Fitting a nanobody to the chemotaxis protein CheW

This site on the chemotaxis protein CheW mixes acidic side chains with hydrophobic patches and exposed strand backbone. A binder has to cover the nonpolar surface while supplying partners for the charged and polar groups that lose their water.

Target sequence: MNQKKNNANLSHRSRYLIFHLEDEVFAVDIMSVREIIAMMKTTPIPKTPRYIKGVMNLRGNIIPVIDLRLKFQMPEKEPEMDTAIIILQVGEADIGFIVDHVEEVATIGDEQLSDAPAFGTTVNTDFIHKIARYDDRVIMILDVDKAFNLDELRDLENLAKTS

Starting nanobody: QVQLQESGGGLVQAGGSLRLSCAASGTISSNYKAGWYRQAPGKERELVAGILASGLTYYADSVKSRFTISRDNAKNTVYLQMNSLKPEDTAVYYCAAARTSDLRYKYWGQGTQVTVSS

Here is the predicted structure of the unmutated complex.
Amino acid sequence: MNQKKNNANLSHRSRYLIFHLEDEVFAVDIMSVREIIAMMKTTPIPKTPRYIKGVMNLRGNIIPVIDLRLKFQMPEKEPEMDTAIIILQVGEADIGFIVDHVEEVATIGDEQLSDAPAFGTTVNTDFIHKIARYDDRVIMILDVDKAFNLDELRDLENLAKTS
Amino acid sequence: QVQLQESGGGLVQAGGSLRLSCAASGTISSNYKAGWYRQAPGKERELVAGILASGLTYYADSVKSRFTISRDNAKNTVYLQMNSLKPEDTAVYYCAAARTSDLRYKYWGQGTQVTVSS
């Protein structure tokens, strides 16, 4: 049956790009992913937060690069052979996110998703959209637009405009 | 159990092309990801291109648009088409594979030399 109607949600199953930070498993909606590239050197920008590793010139586009470990207050880690950059749209800018490695694309149905549990008062959980139970694992589904406050988004968008 | 063997390396002039092949002796199925790495003398091994079990591809920026990774599941073979080669591409190229459940690439080939003369 050809389902052209949008009121039933064309898919109750969505595809996610699964990646790792430390021992934690994360995912983002694959439709938000612009590109994945191997780790590359960045040009540091003075007076930026530690989680901003700088910018890279990706075929003429200036892309700010974020260390997600540092953004989530995890220990810093030197890039390794599997270290990758996932390029996502955040606000009006394309932003590169350093991750420990990319695992795979998975199709996850709504029945496997649940709301993120409440955490303590010192951790902002707005960036955790849902929790998925997939393949006997718990995967944290990120909403990267919510990982940044308005000042941070402004900084990232300004860096993306620098040329 | 998967064993990988690369072929197609050699000497080529700058601007030329080569196609590397990575034949697998075990089943490489939709449950596997694969990649090409390279190591130049005195440098660390680096990712050149990867292809996930889903078919999603990704590249080092230095080779984007010049190199293309692909796979032929019927032949249990992964390819790296290398165009517009530069002397900086000179390295030993390694094929790697892992099941999607593996955290790191588990199976590696022995490598094939690519030498690009100026």

All structures and shifts in binding described here are computational predictions, with no measurement to confirm them. Numbering is sequential along each chain rather than by an antibody scheme. Target residues are marked CheW, and all others are the nanobody's. Each mutant is made from and compared with the current lead, initially the starting nanobody.

1. What follows from glycine in place of Ala53 and isoleucine in place of Leu56, both in CDR2? Result: The mutant ranks far worse. In the current lead, the Ala53 backbone hydrogen-bonds to CheW Glu104, while Leu56 grazes CheW Leu17, Ile30 and Ile36. The mutant cannot be placed reliably on the target. Glycine may loosen the loop, or isoleucine may fit poorly.

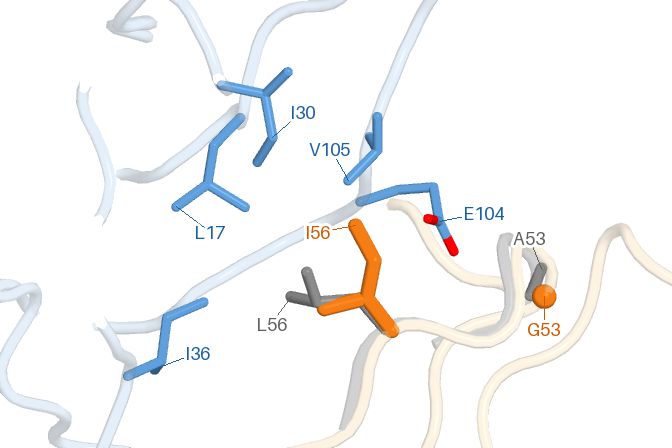
Isoleucine at 56 and glycine at 53 are overlaid on the lead's pose near CheW Ile36 and Glu104, with old side chains gray, new ones orange and target residues blue. These views use one predicted model apiece and draw its polar contacts as dashes; some don't hold up in repeat predictions, and the text doesn't count them.

2. How does the design fare with histidine in place of Tyr59 in CDR2 and alanine in place of Leu103 in CDR3? Result: The pair is predicted to be neutral and is not kept. Tyr59 loses its backbone hydrogen bond with CheW Ala38. Position 103 gives up packing against CheW His20 and His101, along with a backbone bond to the latter. Only glancing contacts replace these, which suggests that the original ones are dispensable.

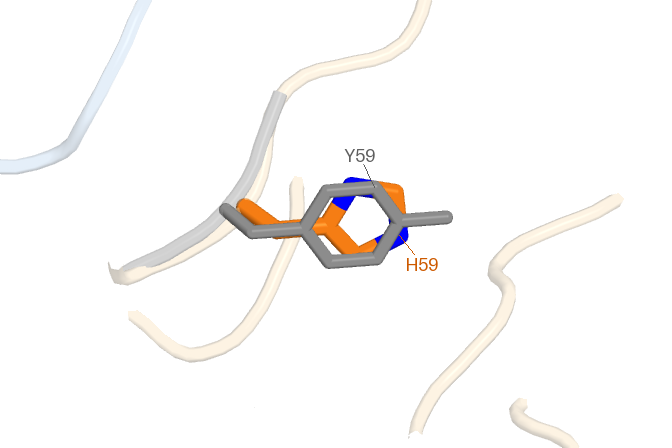
Histidine replaces Tyr59, with no target residue near enough to draw.

3. What about tyrosine in place of both Lys33 and Leu52, histidine in place of Leu103 and glutamate in place of Arg104? Result: This set ranks far worse, with no dependable binding geometry. It alters all three CDRs, including Leu52, which rests against CheW Glu104, and Arg104, which forms a salt bridge with CheW Glu80. Turning that bridge into two facing acids is one plausible cause.

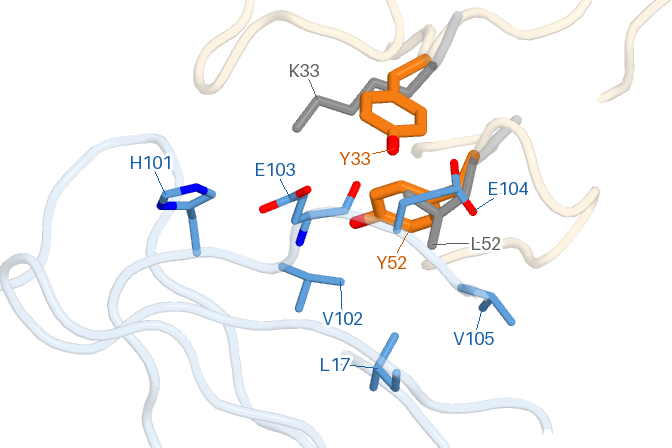
Tyrosines at 52 and 33 are overlaid on the lead's pose beside CheW His101 through Val105.

4. What is the effect of arginine in place of Lys33, asparagine in place of Thr100, proline in place of Leu103 and phenylalanine in place of Tyr105? Result: The combination is predicted to be strongly deleterious. In the current lead, Thr100 lies against CheW Glu104 and Leu103 against CheW His20 and His101, while the other two make only light contact. No trustworthy complex emerges, so the contacts cannot identify the cause.

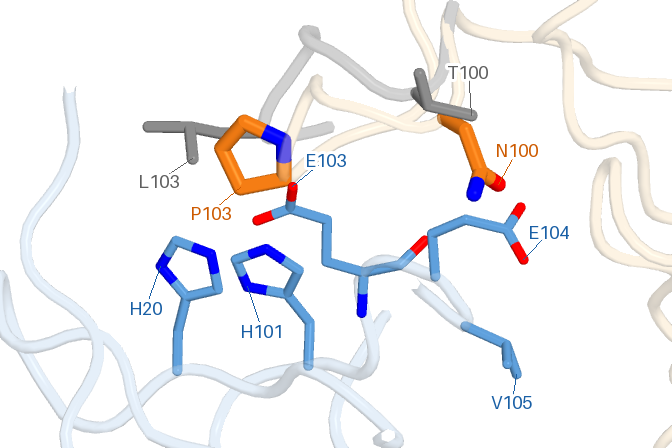
Asparagine at 100 and proline at 103 are overlaid on the lead's pose near CheW His20, His101 and Glu104.

5. How does CDR2 respond to proline in place of Ala53 and arginine in place of Ser54? Result: The design ranks far worse, and its placement becomes uncertain. Both original residues hydrogen-bond to CheW Glu104 through their backbones, and the serine hydroxyl joins in. Proline has no backbone NH and arginine no hydroxyl, so this arrangement probably breaks despite the added positive charge.

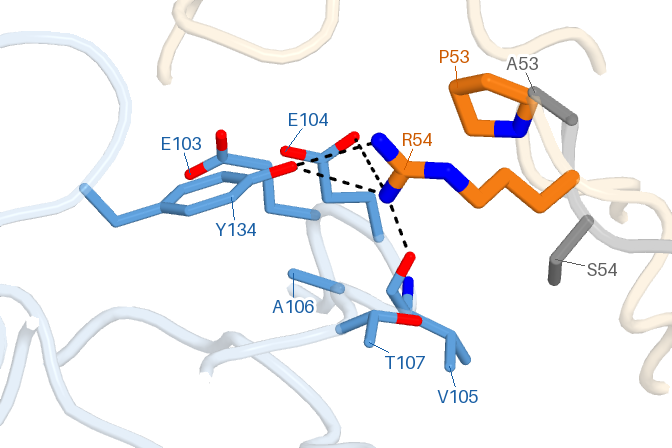
Arginine at 54 and proline at 53 appear with CheW Glu103, Glu104 and Val105.

6. What happens with leucine in place of Ala53 and asparagine in place of Leu103? Result: These changes are predicted to be highly deleterious. The original backbones bond to CheW Glu104 and His101, respectively, and the mutant has no reliable pose. Since position 103 accepts alanine in mutant 2, extra bulk at 53 is the likelier problem.

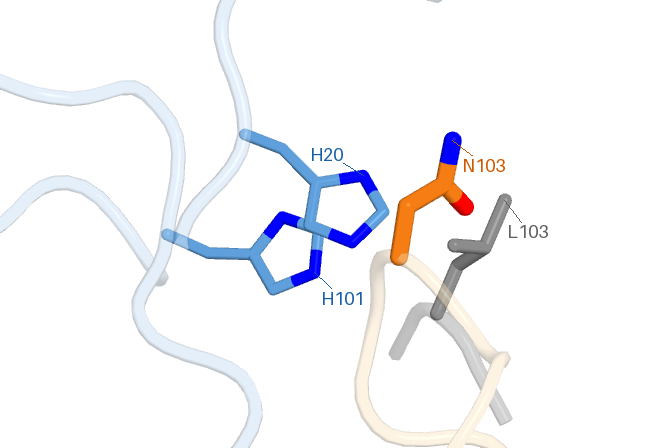
Asparagine replaces Leu103 beside CheW His20 and His101.

7. Where does a mutant with tyrosine in place of Leu52 and isoleucine in place of Tyr58 stand? Result: It ranks far worse. Leu52 sits against CheW Glu104 and Tyr58 against CheW Ile36, and the altered CDR2 yields no credible fit. Shape may matter here as much as hydrophobicity, although neither change is tested alone.

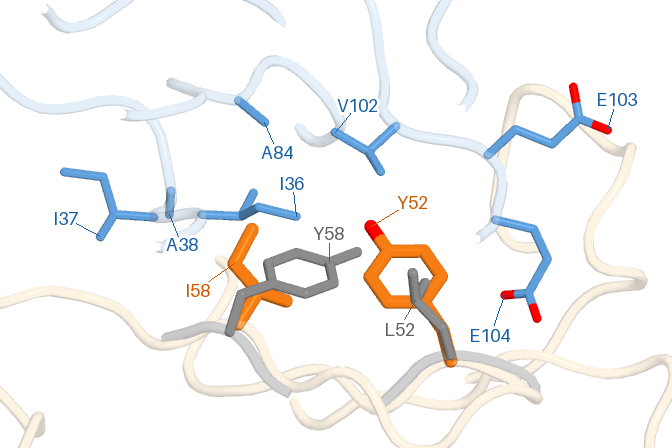
Tyrosine at 52 and isoleucine at 58 are shown with CheW Ile36, Val102 and Glu104.

8. What comes of isoleucine in place of Ala53, phenylalanine in place of Tyr59, alanine in place of Thr100 and lysine in place of Arg104? Result: A large deleterious effect is predicted, and the binding mode is unresolved. The changes at 59 and 104 are conservative and could preserve the bonds to CheW Ala38 and Glu80. Suspicion falls more on 53 and 100, which both meet CheW Glu104 in the current lead.

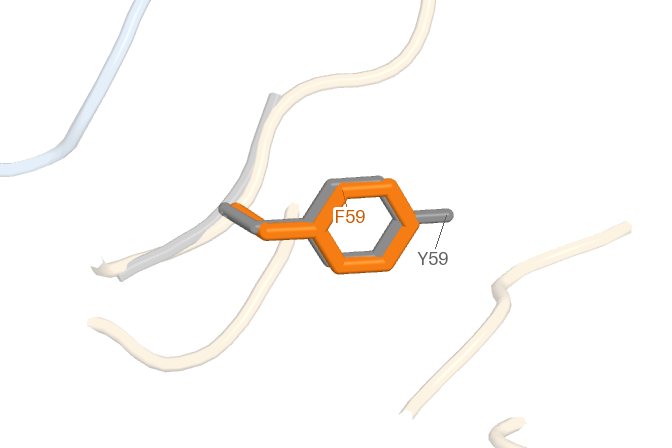
Phenylalanine at 59 is overlaid on the lead's pose, with no target residue close enough to show.

9. How do valine in place of Leu56 and arginine in place of Tyr58 compare with the current lead? Result: They rank far worse, leaving no well-defined complex. Leu56 has only marginal contacts, whereas Tyr58 covers CheW Ile36, a poor partner for a charged group. Together with mutant 7, this suggests that Tyr58 matters.

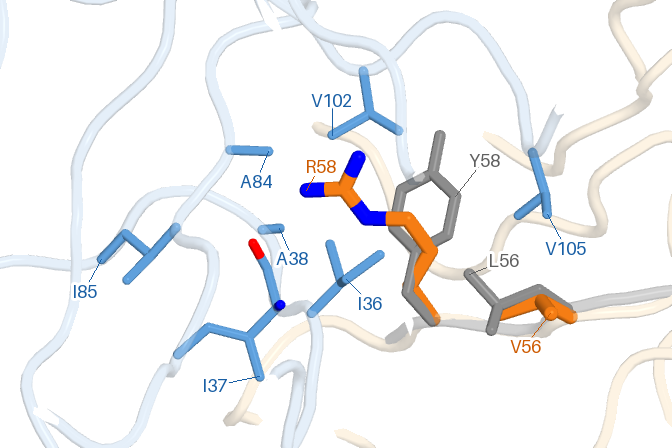
Arginine at 58 and valine at 56 are overlaid on the lead's pose near CheW Ile36, Val102 and Val105.

10. What do phenylalanine in place of Tyr59 and lysine in place of Leu103 do? Result: The mutant ranks about the same, and the current lead stays. Phenylalanine retains the bond with CheW Ala38, which uses only backbone atoms. Lysine still leans on CheW His101, though it approaches the like-charged CheW Lys77. Both positions again appear tolerant.

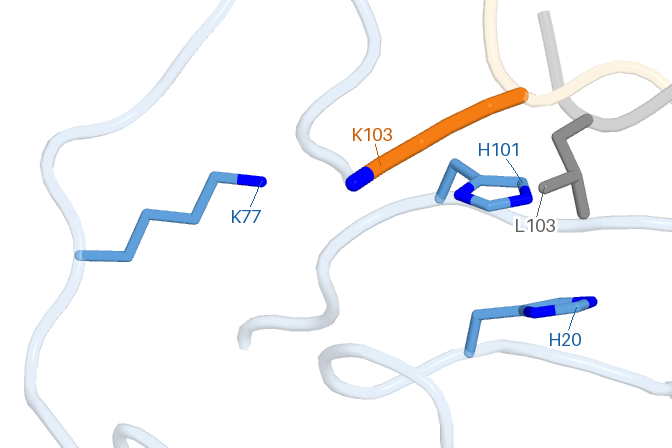
Lysine replaces Leu103 near CheW His20, Lys77 and His101.

11. What is the outcome with serine in place of Thr100 and asparagine in place of Leu103? Result: This mutant ranks better and becomes the current lead. Serine only brushes CheW Glu103 and Glu104, while asparagine keeps the packing and backbone bond with CheW His101. The gains lie elsewhere: Lys33 and Tyr37 hydrogen-bond to the backbones of CheW Val102 and Met81, respectively, and Tyr58 reaches CheW Val102. The two changes may let the nanobody settle more closely.

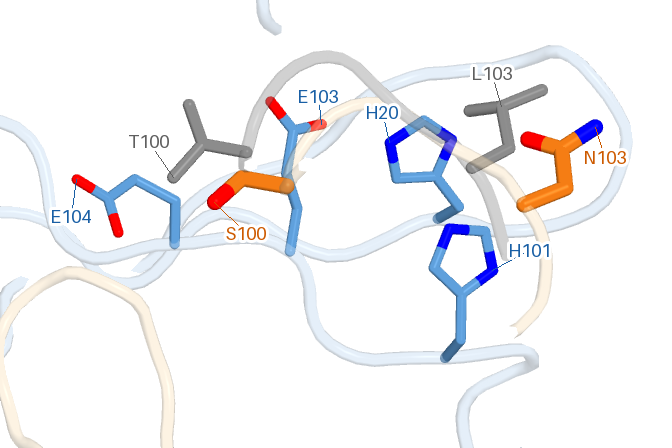
Asparagine at 103 and serine at 100 appear with CheW His20, His101, Glu103 and Glu104.

12. What follows from arginine in place of Lys33 and proline in place of Asn103? Result: The pair is predicted to be beneficial and is carried forward. In CDR1, position 33 trades its hydrogen bond to CheW Val102 for a salt bridge with CheW Asp82, plausibly helped by arginine's longer reach. Proline makes little contact, but the Asp102 backbone now bonds to CheW His101 and Tyr105 presses against CheW Asp82, perhaps because CDR3 is stiffer. Arg33 and Pro103 also occur in mutant 4, which points to Asn100 or Phe105 as the difficulty there.

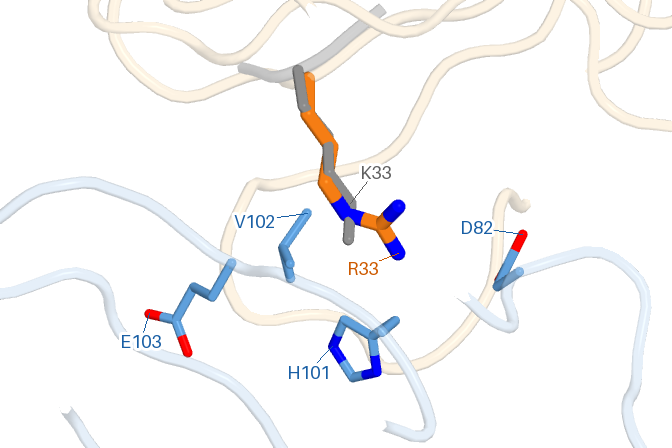
Arginine replaces Lys33 near CheW Asp82, His101 and Val102.

13. How does the design fare with glutamine in place of Arg33, proline in place of Ala53, phenylalanine in place of Tyr58 and leucine in place of Pro103? Result: It ranks far worse and cannot be positioned with confidence. Glutamine lacks the charge that pairs with CheW Asp82, and proline cannot donate a backbone hydrogen bond to CheW Glu104. Either could explain the drop, so little can be concluded about the Tyr58 hydroxyl.

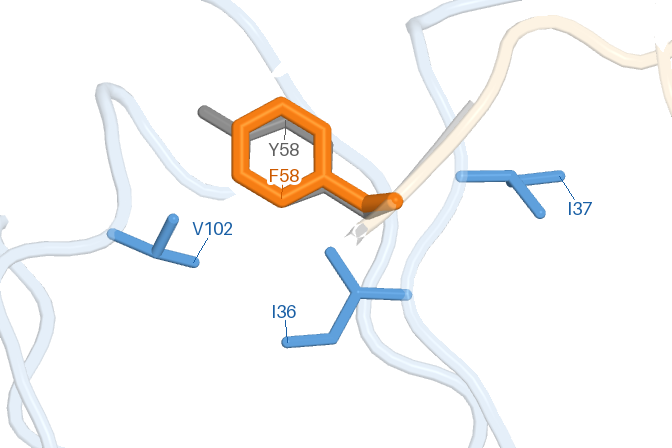
Phenylalanine at 58 is overlaid on the lead's pose beside CheW Ile36, Ile37 and Val102.

14. What about glutamate in place of Ser54, glycine in place of Tyr59, valine in place of Pro103 and asparagine in place of Arg104? Result: The set is predicted to be deleterious and is dropped. Position 54 loses its hydrogen bonds to CheW Glu104, and position 104 its salt bridge with CheW Glu80. Even glycine keeps the backbone bond with CheW Ala38. Valine nestles against CheW His101, and Leu56 and Lys64 gain contacts around CheW Ile36, but these apparently do not offset the polar losses.

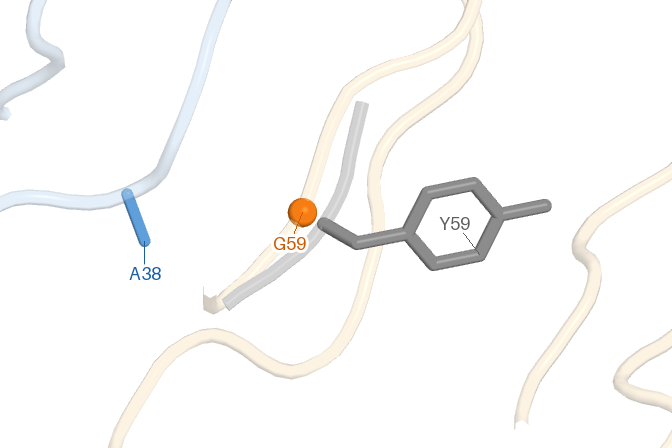
Glycine replaces Tyr59 next to CheW Ala38.

15. What happens with proline in place of Ala53, threonine in place of Ser100, leucine in place of Pro103 and asparagine in place of Tyr105? Result: The mutant ranks far worse, with no convincing pose. Threonine and leucine restore starting residues, so the stronger suspects are proline, which may disrupt the bond to CheW Glu104, and removal of the ring that lies against CheW Asp82.

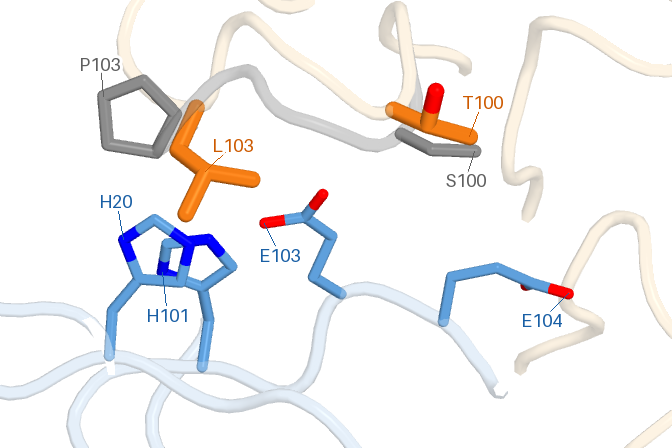
Leucine at 103 and threonine at 100 are overlaid on the lead's pose near CheW His20, His101 and Glu104.

16. What is the effect of alanine in place of Thr57, arginine in place of Ser101, lysine in place of Arg104 and phenylalanine in place of Tyr105? Result: Together they rank better, and all are kept. Where Ser101 only skims the target, arginine forms a salt bridge with CheW Asp135 and hydrogen-bonds to its backbone. It also lies against CheW Arg137 despite their like charges. Lys104 keeps the bridge to CheW Glu80 without arginine's close approach to CheW Lys77. Phe105 preserves the packing and backbone bond with CheW Asp82, and position 57 has no lasting contact before or after. Arg101 is a plausible source of the gain, but no mutant isolates it.

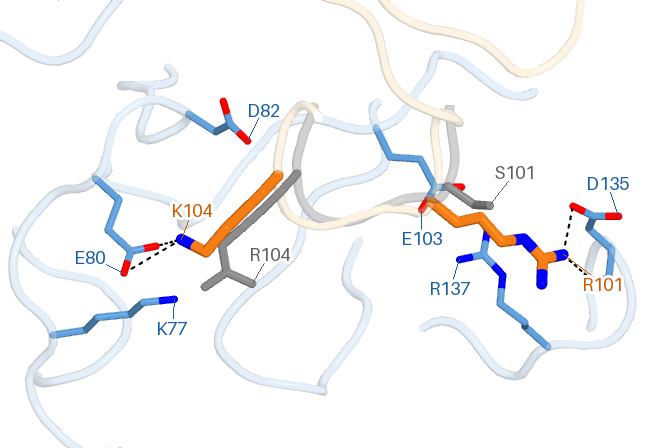
Arginine at 101 and lysine at 104 appear with CheW Lys77, Glu80, Asp135 and Arg137.

Mutant 16 is the best design overall, ranking far better than the start with a confidently predicted interface. It carries Arg33, Ala57, Ser100, Arg101, Pro103, Lys104 and Phe105.

Final sequence: QVQLQESGGGLVQAGGSLRLSCAASGTISSNYRAGWYRQAPGKERELVAGILASGLAYYADSVKSRFTISRDNAKNTVYLQMNSLKPEDTAVYYCAAARSRDPKFKYWGQGTQVTVSS

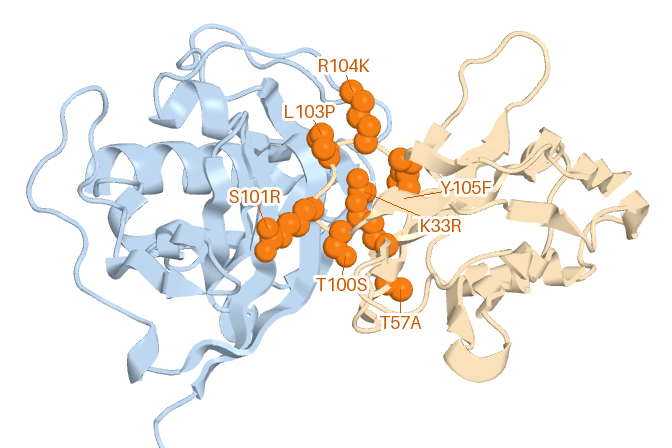
The whole complex shows CheW in pale blue and the nanobody in pale orange, with side chains that differ from the start as orange spheres.

The predictions favor positive side chains facing the target's acidic loops: arginine at 33 for CheW Asp82, arginine at 101 for CheW Asp135, and lysine or arginine at 104 for CheW Glu80. Elsewhere in CDR3, they favor serine at 100, proline at the fairly tolerant position 103, and an aromatic ring at 105.

Along the target's strands, the favored designs keep Leu52 and Tyr58 for packing, and the small Ala53 and Ser54 for hydrogen bonds to CheW Glu104. Position 59 contributes through its backbone. The framework, never varied here, completes the modelled interface: Tyr37, Arg45 and Trp108 surround CheW Met81, Leu47 covers CheW Ala38, and Asp61 and Lys64 pair with CheW Arg59 and Glu35, respectively.

The predictions argue most consistently against replacing Ala53. They also disfavor tyrosine at 52, asparagine at 100, replacing Ser54 or Tyr58, and removing the positive charge at 33 or 104, although each of these cautions is inferred from mutants with several changes.